# Reading a minibinder's interface with a membrane protease

The target is a CPBP family intramembrane metalloprotease from Leuconostoc, possibly a single domain of it. Its binding site is a broad, largely hydrophobic surface of helices, dotted with polar residues. All structures and binding effects here are predicted by computer, not measured in a laboratory.

Target sequence: MNWVLPAIFGQTEDIGLNQQIIENMFHQGGIVSLLFKFDMVITAPIIEEIFYRGILFEEAKSLGKVVQFVWPTLVFAAIHSPSTPNQWTVYLTGGVLLMVIRLITKKLQYTVMFHMGHNLMSVMGL

Starting binder, with three helices and 91 residues: MIKVIINFIKLTILGIKALNIPKLPSVDVIPHLIKLMKIPKQFDKDLEKVAKENPDPKEQMKKAEEATLKYLQESFEEKIKKLEEILKKNQ

The predicted pose of the binder on its target:
């Protein structure tokens, strides 16, 4: 399930053309394609986990464990601008899995590794 | 292109440093989240314009790469700014 490309393209009327342009760029290769792939697989997961499973998670602690789980998960999904129930399901499922990993391992590094792995698999499918 | 590569490296290093903070500080994330929503939205609009205005595949790809570099630079700059804020507060 690719949760990276819909976040970029869910906000315009012609998502199919924009996705095709990015896929053509990935097929062509080159340094711009490589930098975009590195952002999707490396920097975006690092930043997203720091914000959602790090900062928002700790800030919600005073509001109870239910809010501590639910609020960062909802914000993560909402920031990706899902436009269909299927897209909401994808981002909510991903957010729940990442939050469960955070709670079980108690280490942000593991959520980053899982997130990076997921995005790597998504990029490889392009 | 060189600025984007430098910022990618800087962002990765700052991200790894922030991951090693045992207790992340409280920072105001709302303005950052707003920009993280707007930057991809503008990129999407830029690509739509490239697709409509450039029927020649070679020119379309050139313009698409220019739009992608602009997006990456803006995104990396915002993320670097926030990570530097986090690291300053940890001191």
């Amino acid at each position: 399930m690719n949760w990276v490309l819909p976040a970029i393209f869910g906000q315009t009327e012609d998502i199919g053309l924009n996705q095709q342009i990015i896929e053509n760029m990935f097929h062509q290769g080159g340094i711009v394609s490589l930098l975009f792939k590195f952002d999707m697989v490396i920097t975006a997961p690092i930043i997203e986990e720091i914000f959602y499973r790090g900062i928002l998670f700790e800030e919600a602690k005073s509001l109870g464990k239910v809010v501590q789980f639910v609020w960062p998960t909802l914000v993560f999904a909402a920031i990706h601008s899902p436009s269909t129930p299927n897209q909401w399901t994808v981002y909510l499922t991903g957010g729940v899995l990442l939050m469960v990993i955070r709670l079980i391992t108690k280490k942000l590094q593991y959520t980053v590794m899982f997130h990076m792995g997921h995005n790597l698999m998504s990029v490889m499918g392009l | 292109m060189i600025k984007v590569i430098i910022n990618f490296i800087k962002l990765t290093i700052l991200g790894i440093k922030a991951l090693n903070i045992p207790k992340l500080p409280s920072v105001d994330v709302i303005p950052h989240l707003i920009k993280l929503m707007k930057i991809p939205k503008q990129f999407d609009k830029d690509l739509e314009k490239v697709a409509k205005e450039n029927p020649d595949p070679k020119e379309q790809m050139k313009k698409a790469e220019e739009a992608t570099l602009k997006y990456l630079q803006e995104s990396f700059e915002e993320k670097i700014k926030k990570l530097e804020e986090i690291l300053k507060k940890n001191q």

Substitutions are always in the binder. Each mutant is built on, and compared with, the best design so far, called the working design.

## Helices 1 and 3 around target I47

A mutant carries L11F, K52R, Q60M and L69K. Binder L11 touches target T43 and I47, Q60 target I21, and L69 target V32, while K52 has no lasting partner. Which direction does predicted affinity move?

Downward. F11 adds target I46, and M60 and K69 keep their partners, but binder L19 loses target I46 and Q109. The larger ring may crowd its neighbors, or a charge may suit the valine poorly.

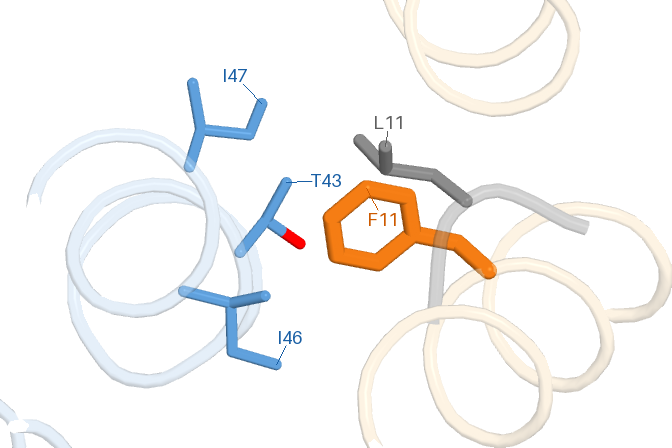
L11F beside target T43, I46 and I47, with the old side chain gray, the new one orange and target residues blue. The close-ups each come from a single predicted structure, whose polar contacts are dashed; the text goes by what most predictions agree on, which may be fewer bonds.

Next come P40L, L47Q, L72I and F76E. Binder P40 grazes target A7 and I8, L47 meets target F9, N18 and I22, L72 covers target L35, F36 and D39, and F76 also rests on that aspartate. Is this mutant predicted to bind better?

No, about the same. Q47 keeps only target N18, I72 leaves target D39, and L40 and E76 have no steady partners. Binder F8 picks up target L35 and D39, perhaps compensating.

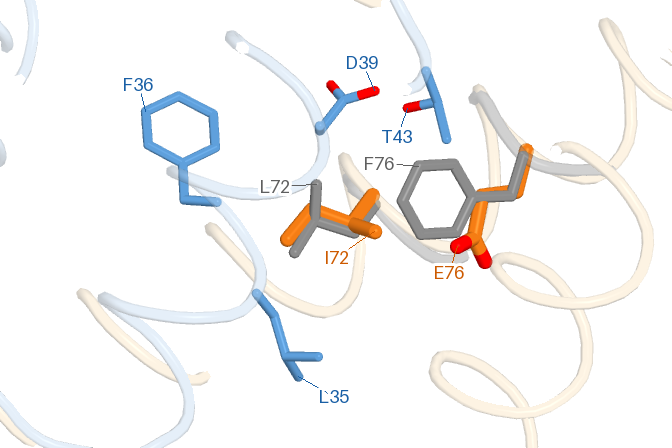
L72I and F76E near target L35, F36, D39 and T43.

Consider A18L, L19E, E48D and E65A. Binder L19 nestles among target I46, I50, L108 and V112, with A18 skimming the edge. E48 bonds to target N18 through backbone, and E65 touches target M25, Q28 and V32. Is the predicted effect beneficial, detrimental or neutral?

Strongly detrimental. E19 touches only target Q109, and A65 only target V32, while D48 gains a hydrogen bond. Placing a carboxylate at a hydrophobic cluster is the likeliest cost.

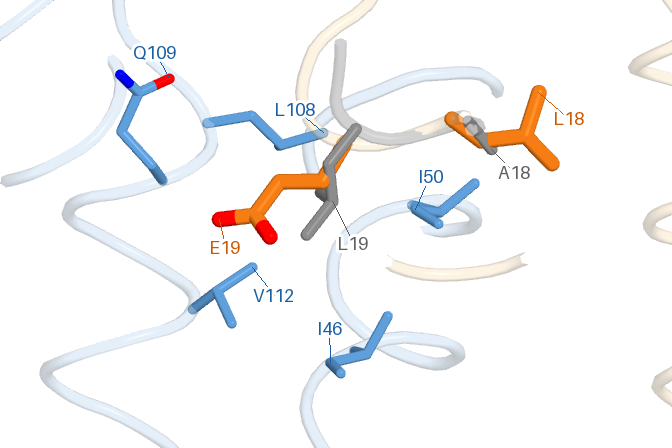
L19E and A18L by target I46, I50, L108, Q109 and V112.

Now take M1F, G15N, K79R and L83F. Binder M1 touches target I31, G15 lies close to target I46 and I50, K79 forms a salt bridge with target D39, and both K79 and L83 meet target I47. Would you expect better engagement?

No, it should suffer greatly. Yet the old contacts at these positions largely survive, N15 presses on target I46, and F83 adds target I50. Binder I5, F8 and L19 each lose a partner, suggesting that the extra bulk displaces helix 1.

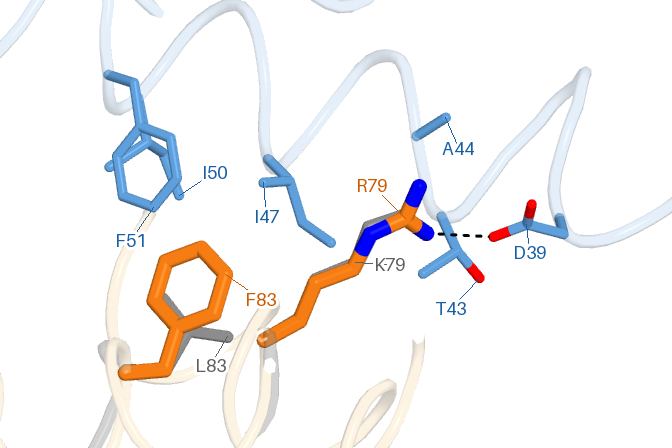
K79R and L83F near target D39, T43, I47, I50 and F51.

## The binder loop and its flanking helices

Binder L24, in the loop, lies on target G54 and I55, and F43 meets target I8, I22 and F36. E48 and E65 sit by target N18 and M25, respectively. Do L24M, F43Y, E48D and E65Q raise predicted binding?

No, it stays about the same. M24 adds target I50, Y43 and Q65 keep their hydrophobic partners, and D48 drifts from target N18. These conservative substitutions seem to preserve the fit.

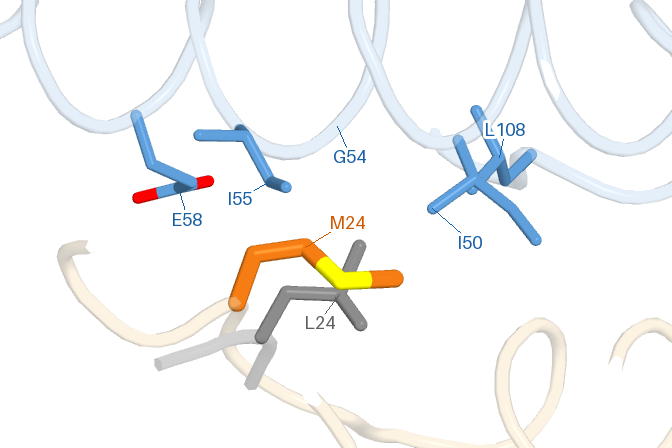
L24M beside target I50, G54, I55, E58 and L108.

Another mutant combines F8L, L33Q, L72M and S75Q. Binder F8 touches target F38 and T43, L33 target Y52 and I79, and L72 target L35, F36 and D39. S75 has no steady partner. Is the predicted binder stronger, weaker or unchanged?

Stronger, and this becomes the working design. L8 adds target L35 and D39, while M72 leaves the aspartate. Q33 hydrogen-bonds to target Y52, Q75 to target D39, and binder T12 to target T43. Pairing polar groups within an oily surface plausibly helps, though no single substitution can take the credit.

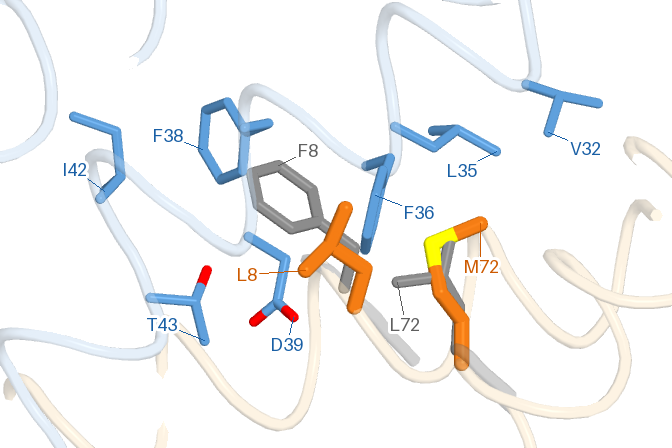
F8L and L72M near target L35, F36, F38, D39 and T43.

The next substitutions are L19Y, Q33L, D44T and I86M. Binder L19 occupies its hydrophobic cluster, Q33 bonds to target Y52, D44 bonds to target N18, and I86 touches target F51 and I55. Which way does predicted affinity go?

Sharply downward. Y19 bonds to the backbone of target Q109 but loses target I46 and V112. L33 and T44 give up their hydrogen bonds, and M86 scarcely reaches the target. Together with L19E, this suggests that the cluster prefers a compact aliphatic side chain.

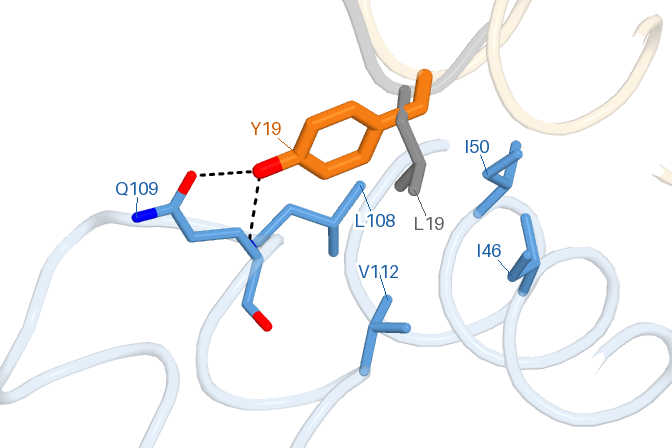
L19Y among target I46, I50, L108, Q109 and V112.

Binder Q33 lies against target Y52 and I79, Q60 brushes target I21, and K79 now simply rests on target I47. With Q33S, Q60Y and K79I, does the modelled binder bind better?

No, worse. The pose shifts, and S33 meets target W71 and V75 instead. Y60 reaches target L17 and I21, and I79 keeps its partner, but binder F43 and D44 lose contacts. Serine may be too short to hold the earlier position.

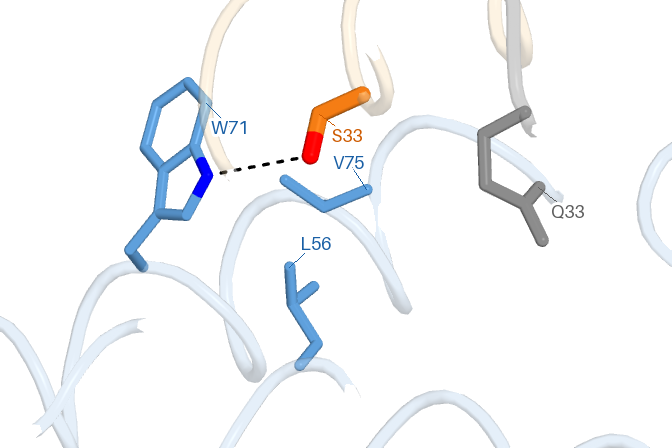
Q33S near target L56, W71 and V75, with the old binder laid onto the new pose.

## Around target N18 and D39

Binder D44 and E48 hydrogen-bond to target N18, while L47 sits between target F9, N18 and I22. Is the predicted effect of D44L, L47F and E48S beneficial, detrimental or neutral?

Detrimental. S48 bonds to the target asparagine, and F47 trades target F9 for I21, but L44 hardly touches anything. Leucine's side chain cannot replace aspartate's hydrogen bond, which may account for part of the loss.

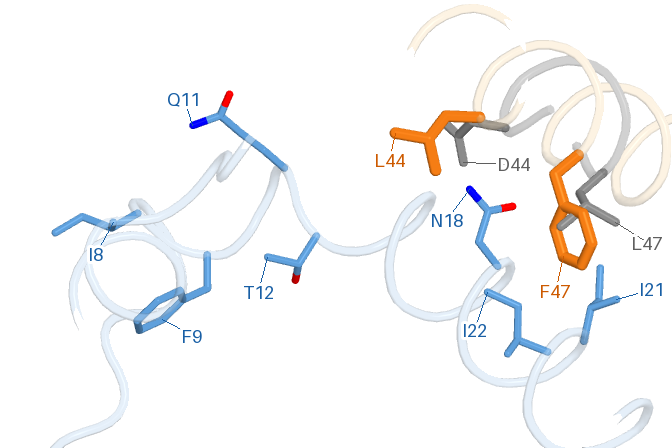
D44L and L47F by target F9, T12, N18, I21 and I22.

Take K41G, L69E, Q75N and F76Y. Binder K41 grazes target Q11, L69 touches target V32, and Q75 and F76 both meet target D39. Would you expect these substitutions to help?

No, they should hinder engagement. Y76 gains a hydrogen bond to the aspartate, but G41, E69 and N75 have no lasting contacts. As with L69K, a charge replaces leucine beside a valine, and glycine may also loosen helix 2.

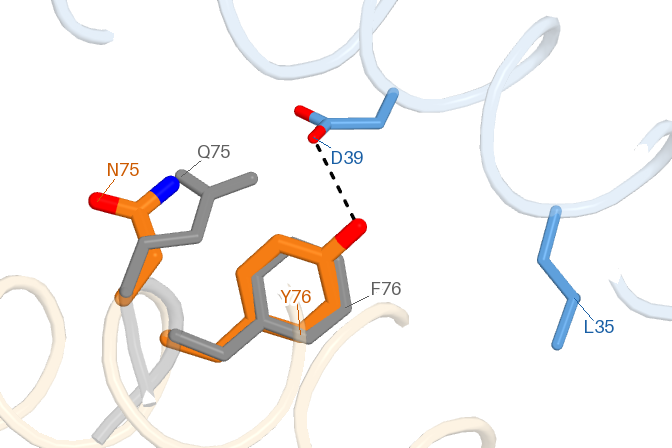
F76Y and Q75N beside target L35 and D39.

Binder V4 skims target L35, T12 bonds to target T43, F43 touches target I8 and I22, and E65 lies on target M25 and V32. Do V4I, T12I, F43G and E65I improve predicted binding?

No, it weakens. I4 settles on target L35, and I65 keeps both partners. However, I12 swaps its hydrogen bond for contact with target F38 and I42, and G43 loses hold of the target. The missing hydroxyl and ring probably outweigh the added packing.

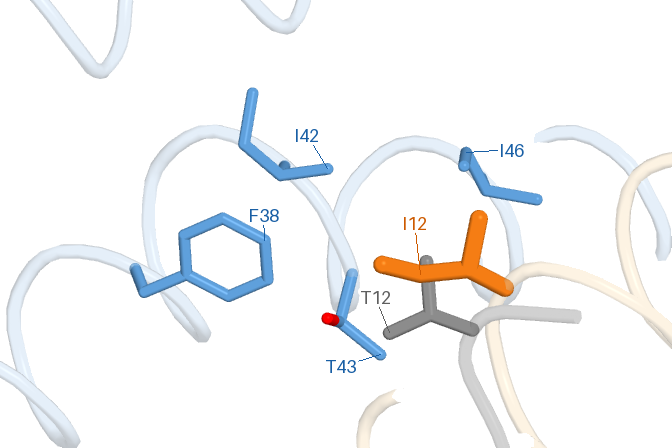
T12I near target F38, I42, T43 and I46.

Now consider I5V, T12K and L47A. Binder I5 touches target L35, T12 bonds to target T43, and L47 meets target F9, N18 and I22. Is the predicted result stronger, weaker or unchanged?

Much weaker. V5 keeps its partner, K12 loses the hydrogen bond, and A47 retains only target N18. The L47Q mutant shed the same contacts without evident harm, so that loss alone cannot explain this result. Lysine's charge on an oily face may contribute.

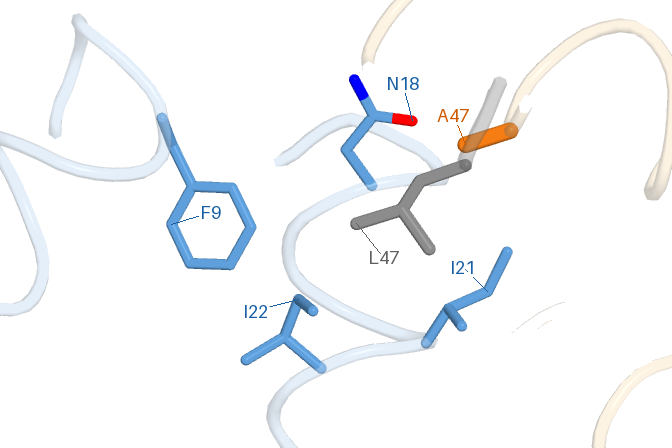
L47A facing target F9, N18, I21 and I22.

A further mutant carries L47H, E48V and K82R. Binder L47 and E48 both adjoin target N18, and K82 rests on target F51. Where does predicted affinity move?

Downward. R82 keeps its contact, but H47 touches only target I22, and V48 loses its bond, as does the backbone of binder D44. Helix 2 seems less securely seated at the asparagine.

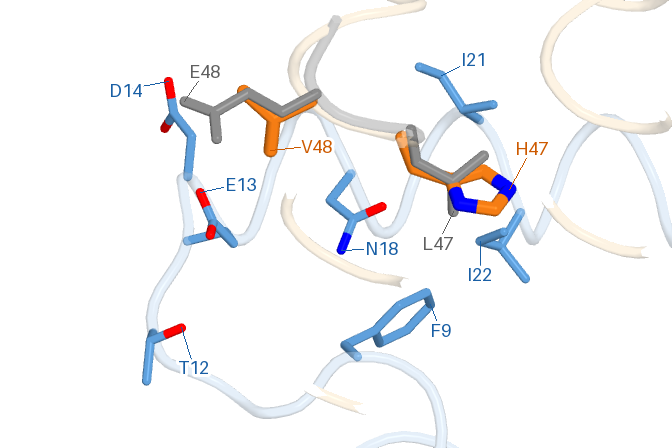
L47H and E48V near target F9, D14, N18 and I22.

## Helix 3 and the patch around target M25

Binder L24 touches target I50, G54 and I55, and E48 bonds to target N18. T68 meets target M25, V32 and F36, and K79 target I47. Is binding predicted to improve with L24P, E48P, T68E and K79L?

No, it worsens. P24 trades target I50 for E58, P48 loses contact, E68 keeps only target M25, and L79 moves to target F51. Proline probably strains helix 2, and glutamate is a poor match for a hydrophobic patch.

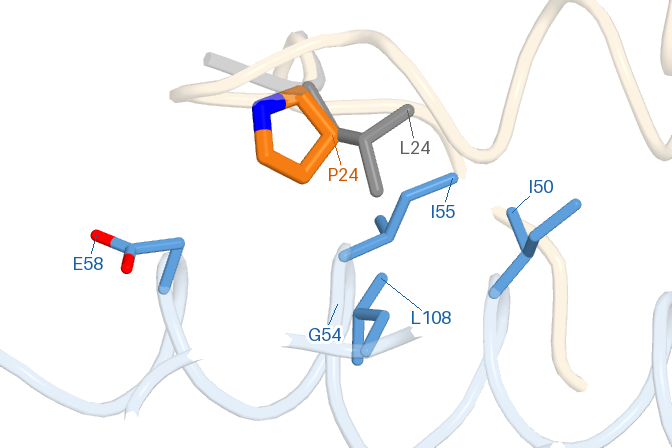
L24P beside target I50, G54, I55 and E58.

Binder P40 just reaches target I8, Q60 brushes target I21, and T68 sits on target M25, V32 and F36. Is the predicted effect of P40Q, Q60R and T68F beneficial, detrimental or neutral?

Beneficial, making this the working design. Q40 hydrogen-bonds to the backbone of target A7 and I8, R60 rests on target I21, and F68 brings a ring to threonine's old partners. Fuller packing and the new bonds may both contribute. Binder Q75 loses its bond to target D39, so that bond appears dispensable.

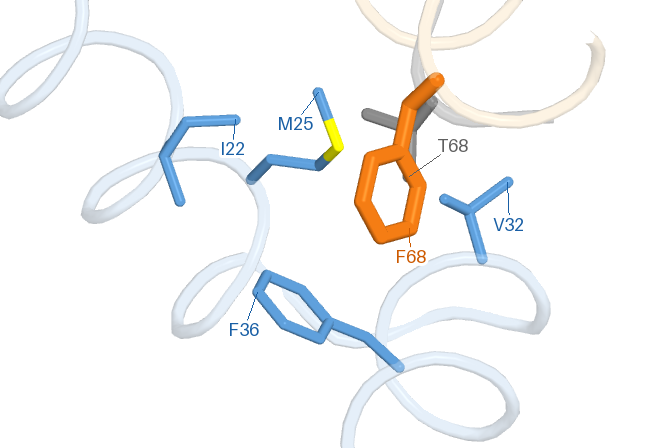
T68F against target I22, M25, V32 and F36.

Binder V27 touches target I55 and bonds through backbone to target E59. I30 meets target W71 and V75, and M61 spans target I21, N24, M25 and Q28. Would you expect V27T, I30L and M61Q to help?

No, predicted engagement seems unaffected. T27 and L30 preserve their contacts, while Q61 exchanges broad packing for a bond to the backbone of target I21, apparently an even trade.

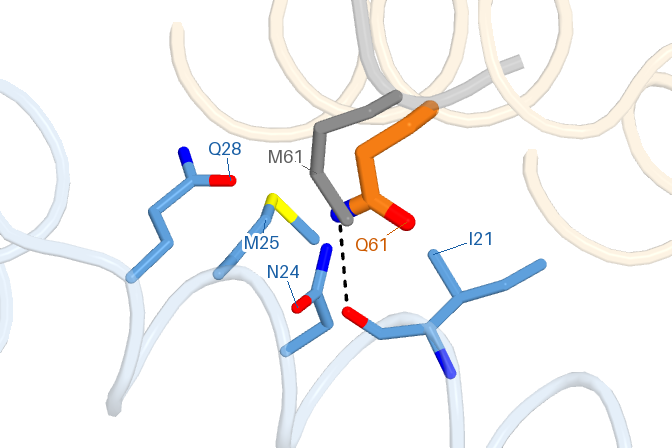
M61Q with target I21, N24, M25 and Q28, in the mutant with V27T and I30L.

Binder G15 lies just off target I46, I47 and I50, K23 has no steady partner, and M61 covers its patch as before. Do G15A, K23D and M61Q strengthen predicted binding?

No, it stays level. A15 touches target I46 and I47, D23 remains unpaired, and Q61 makes the same backbone bond. There seems to be room for a methyl group at position 15.

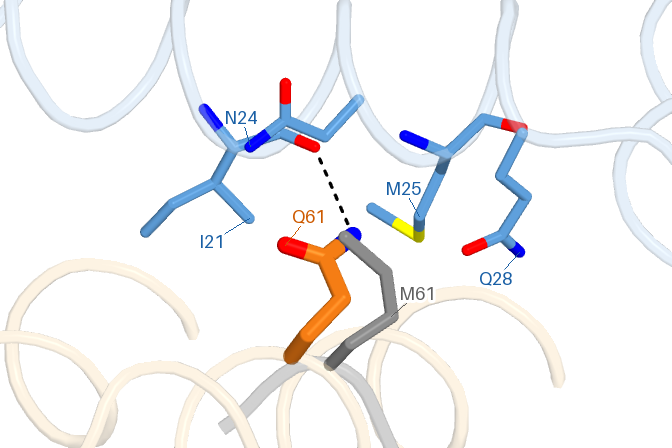
M61Q near target I21, N24, M25 and Q28, in the mutant with G15A and K23D.

Binder G15, V27 and M61 face target I46, I55 and M25, respectively. With G15A, V27T and M61Q together, is the predicted binder stronger, weaker or unchanged?

Unchanged. All three repeat their earlier contacts, which suggests that they are tolerated without adding anything.

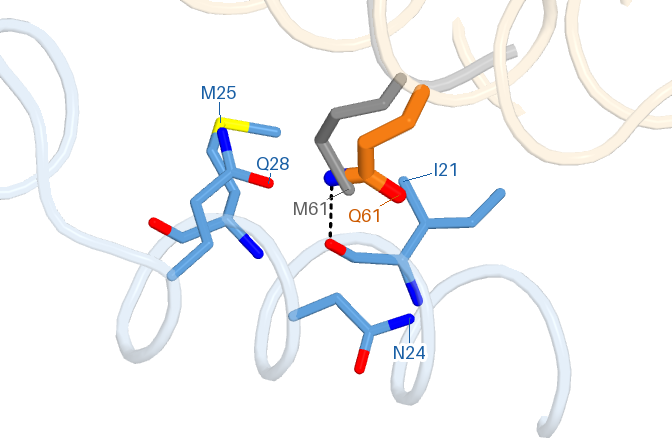
M61Q by target I21, N24, M25 and Q28, in the mutant with G15A and V27T.

## The whole interface

The best design carries F8L, L33Q, P40Q, Q60R, T68F, L72M and S75Q. It is predicted to bind better than the starting binder, with a confidently modelled interface.

Its sequence: MIKVIINLIKLTILGIKALNIPKLPSVDVIPHQIKLMKIQKQFDKDLEKVAKENPDPKERMKKAEEAFLKYMQEQFEEKIKKLEEILKKNQ

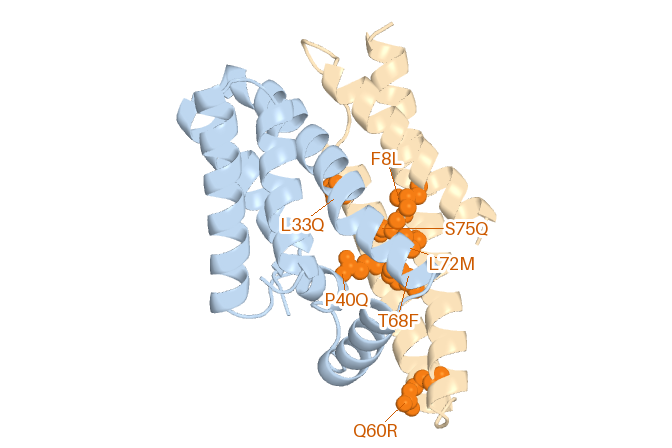
The final complex, with the target pale blue, the binder pale orange and side chains that differ from the start as orange spheres.

Because substitutions come in groups, preferences at single positions are inferences. The predictions favor hydrophobic side chains sized to their sites: binder L19 in the cluster around target I50, L8 by target F38, F68 and L69 around target V32, and an aromatic residue at binder position 43 against target I22. Leucine remains the safest choice at binder position 47, and position 15 appears to need a small residue.

They also favor polar partners at particular spots: binder T12 for target T43, Q33 for target Y52, Q40 for the backbone of target A7 and I8, and D44 beside target N18. Binder position 61 accepts methionine or glutamine. The predictions argue against charges at binder positions 12, 19, 68 and 69, extra bulk around target I47 and I50, and new glycines or prolines in helix 2.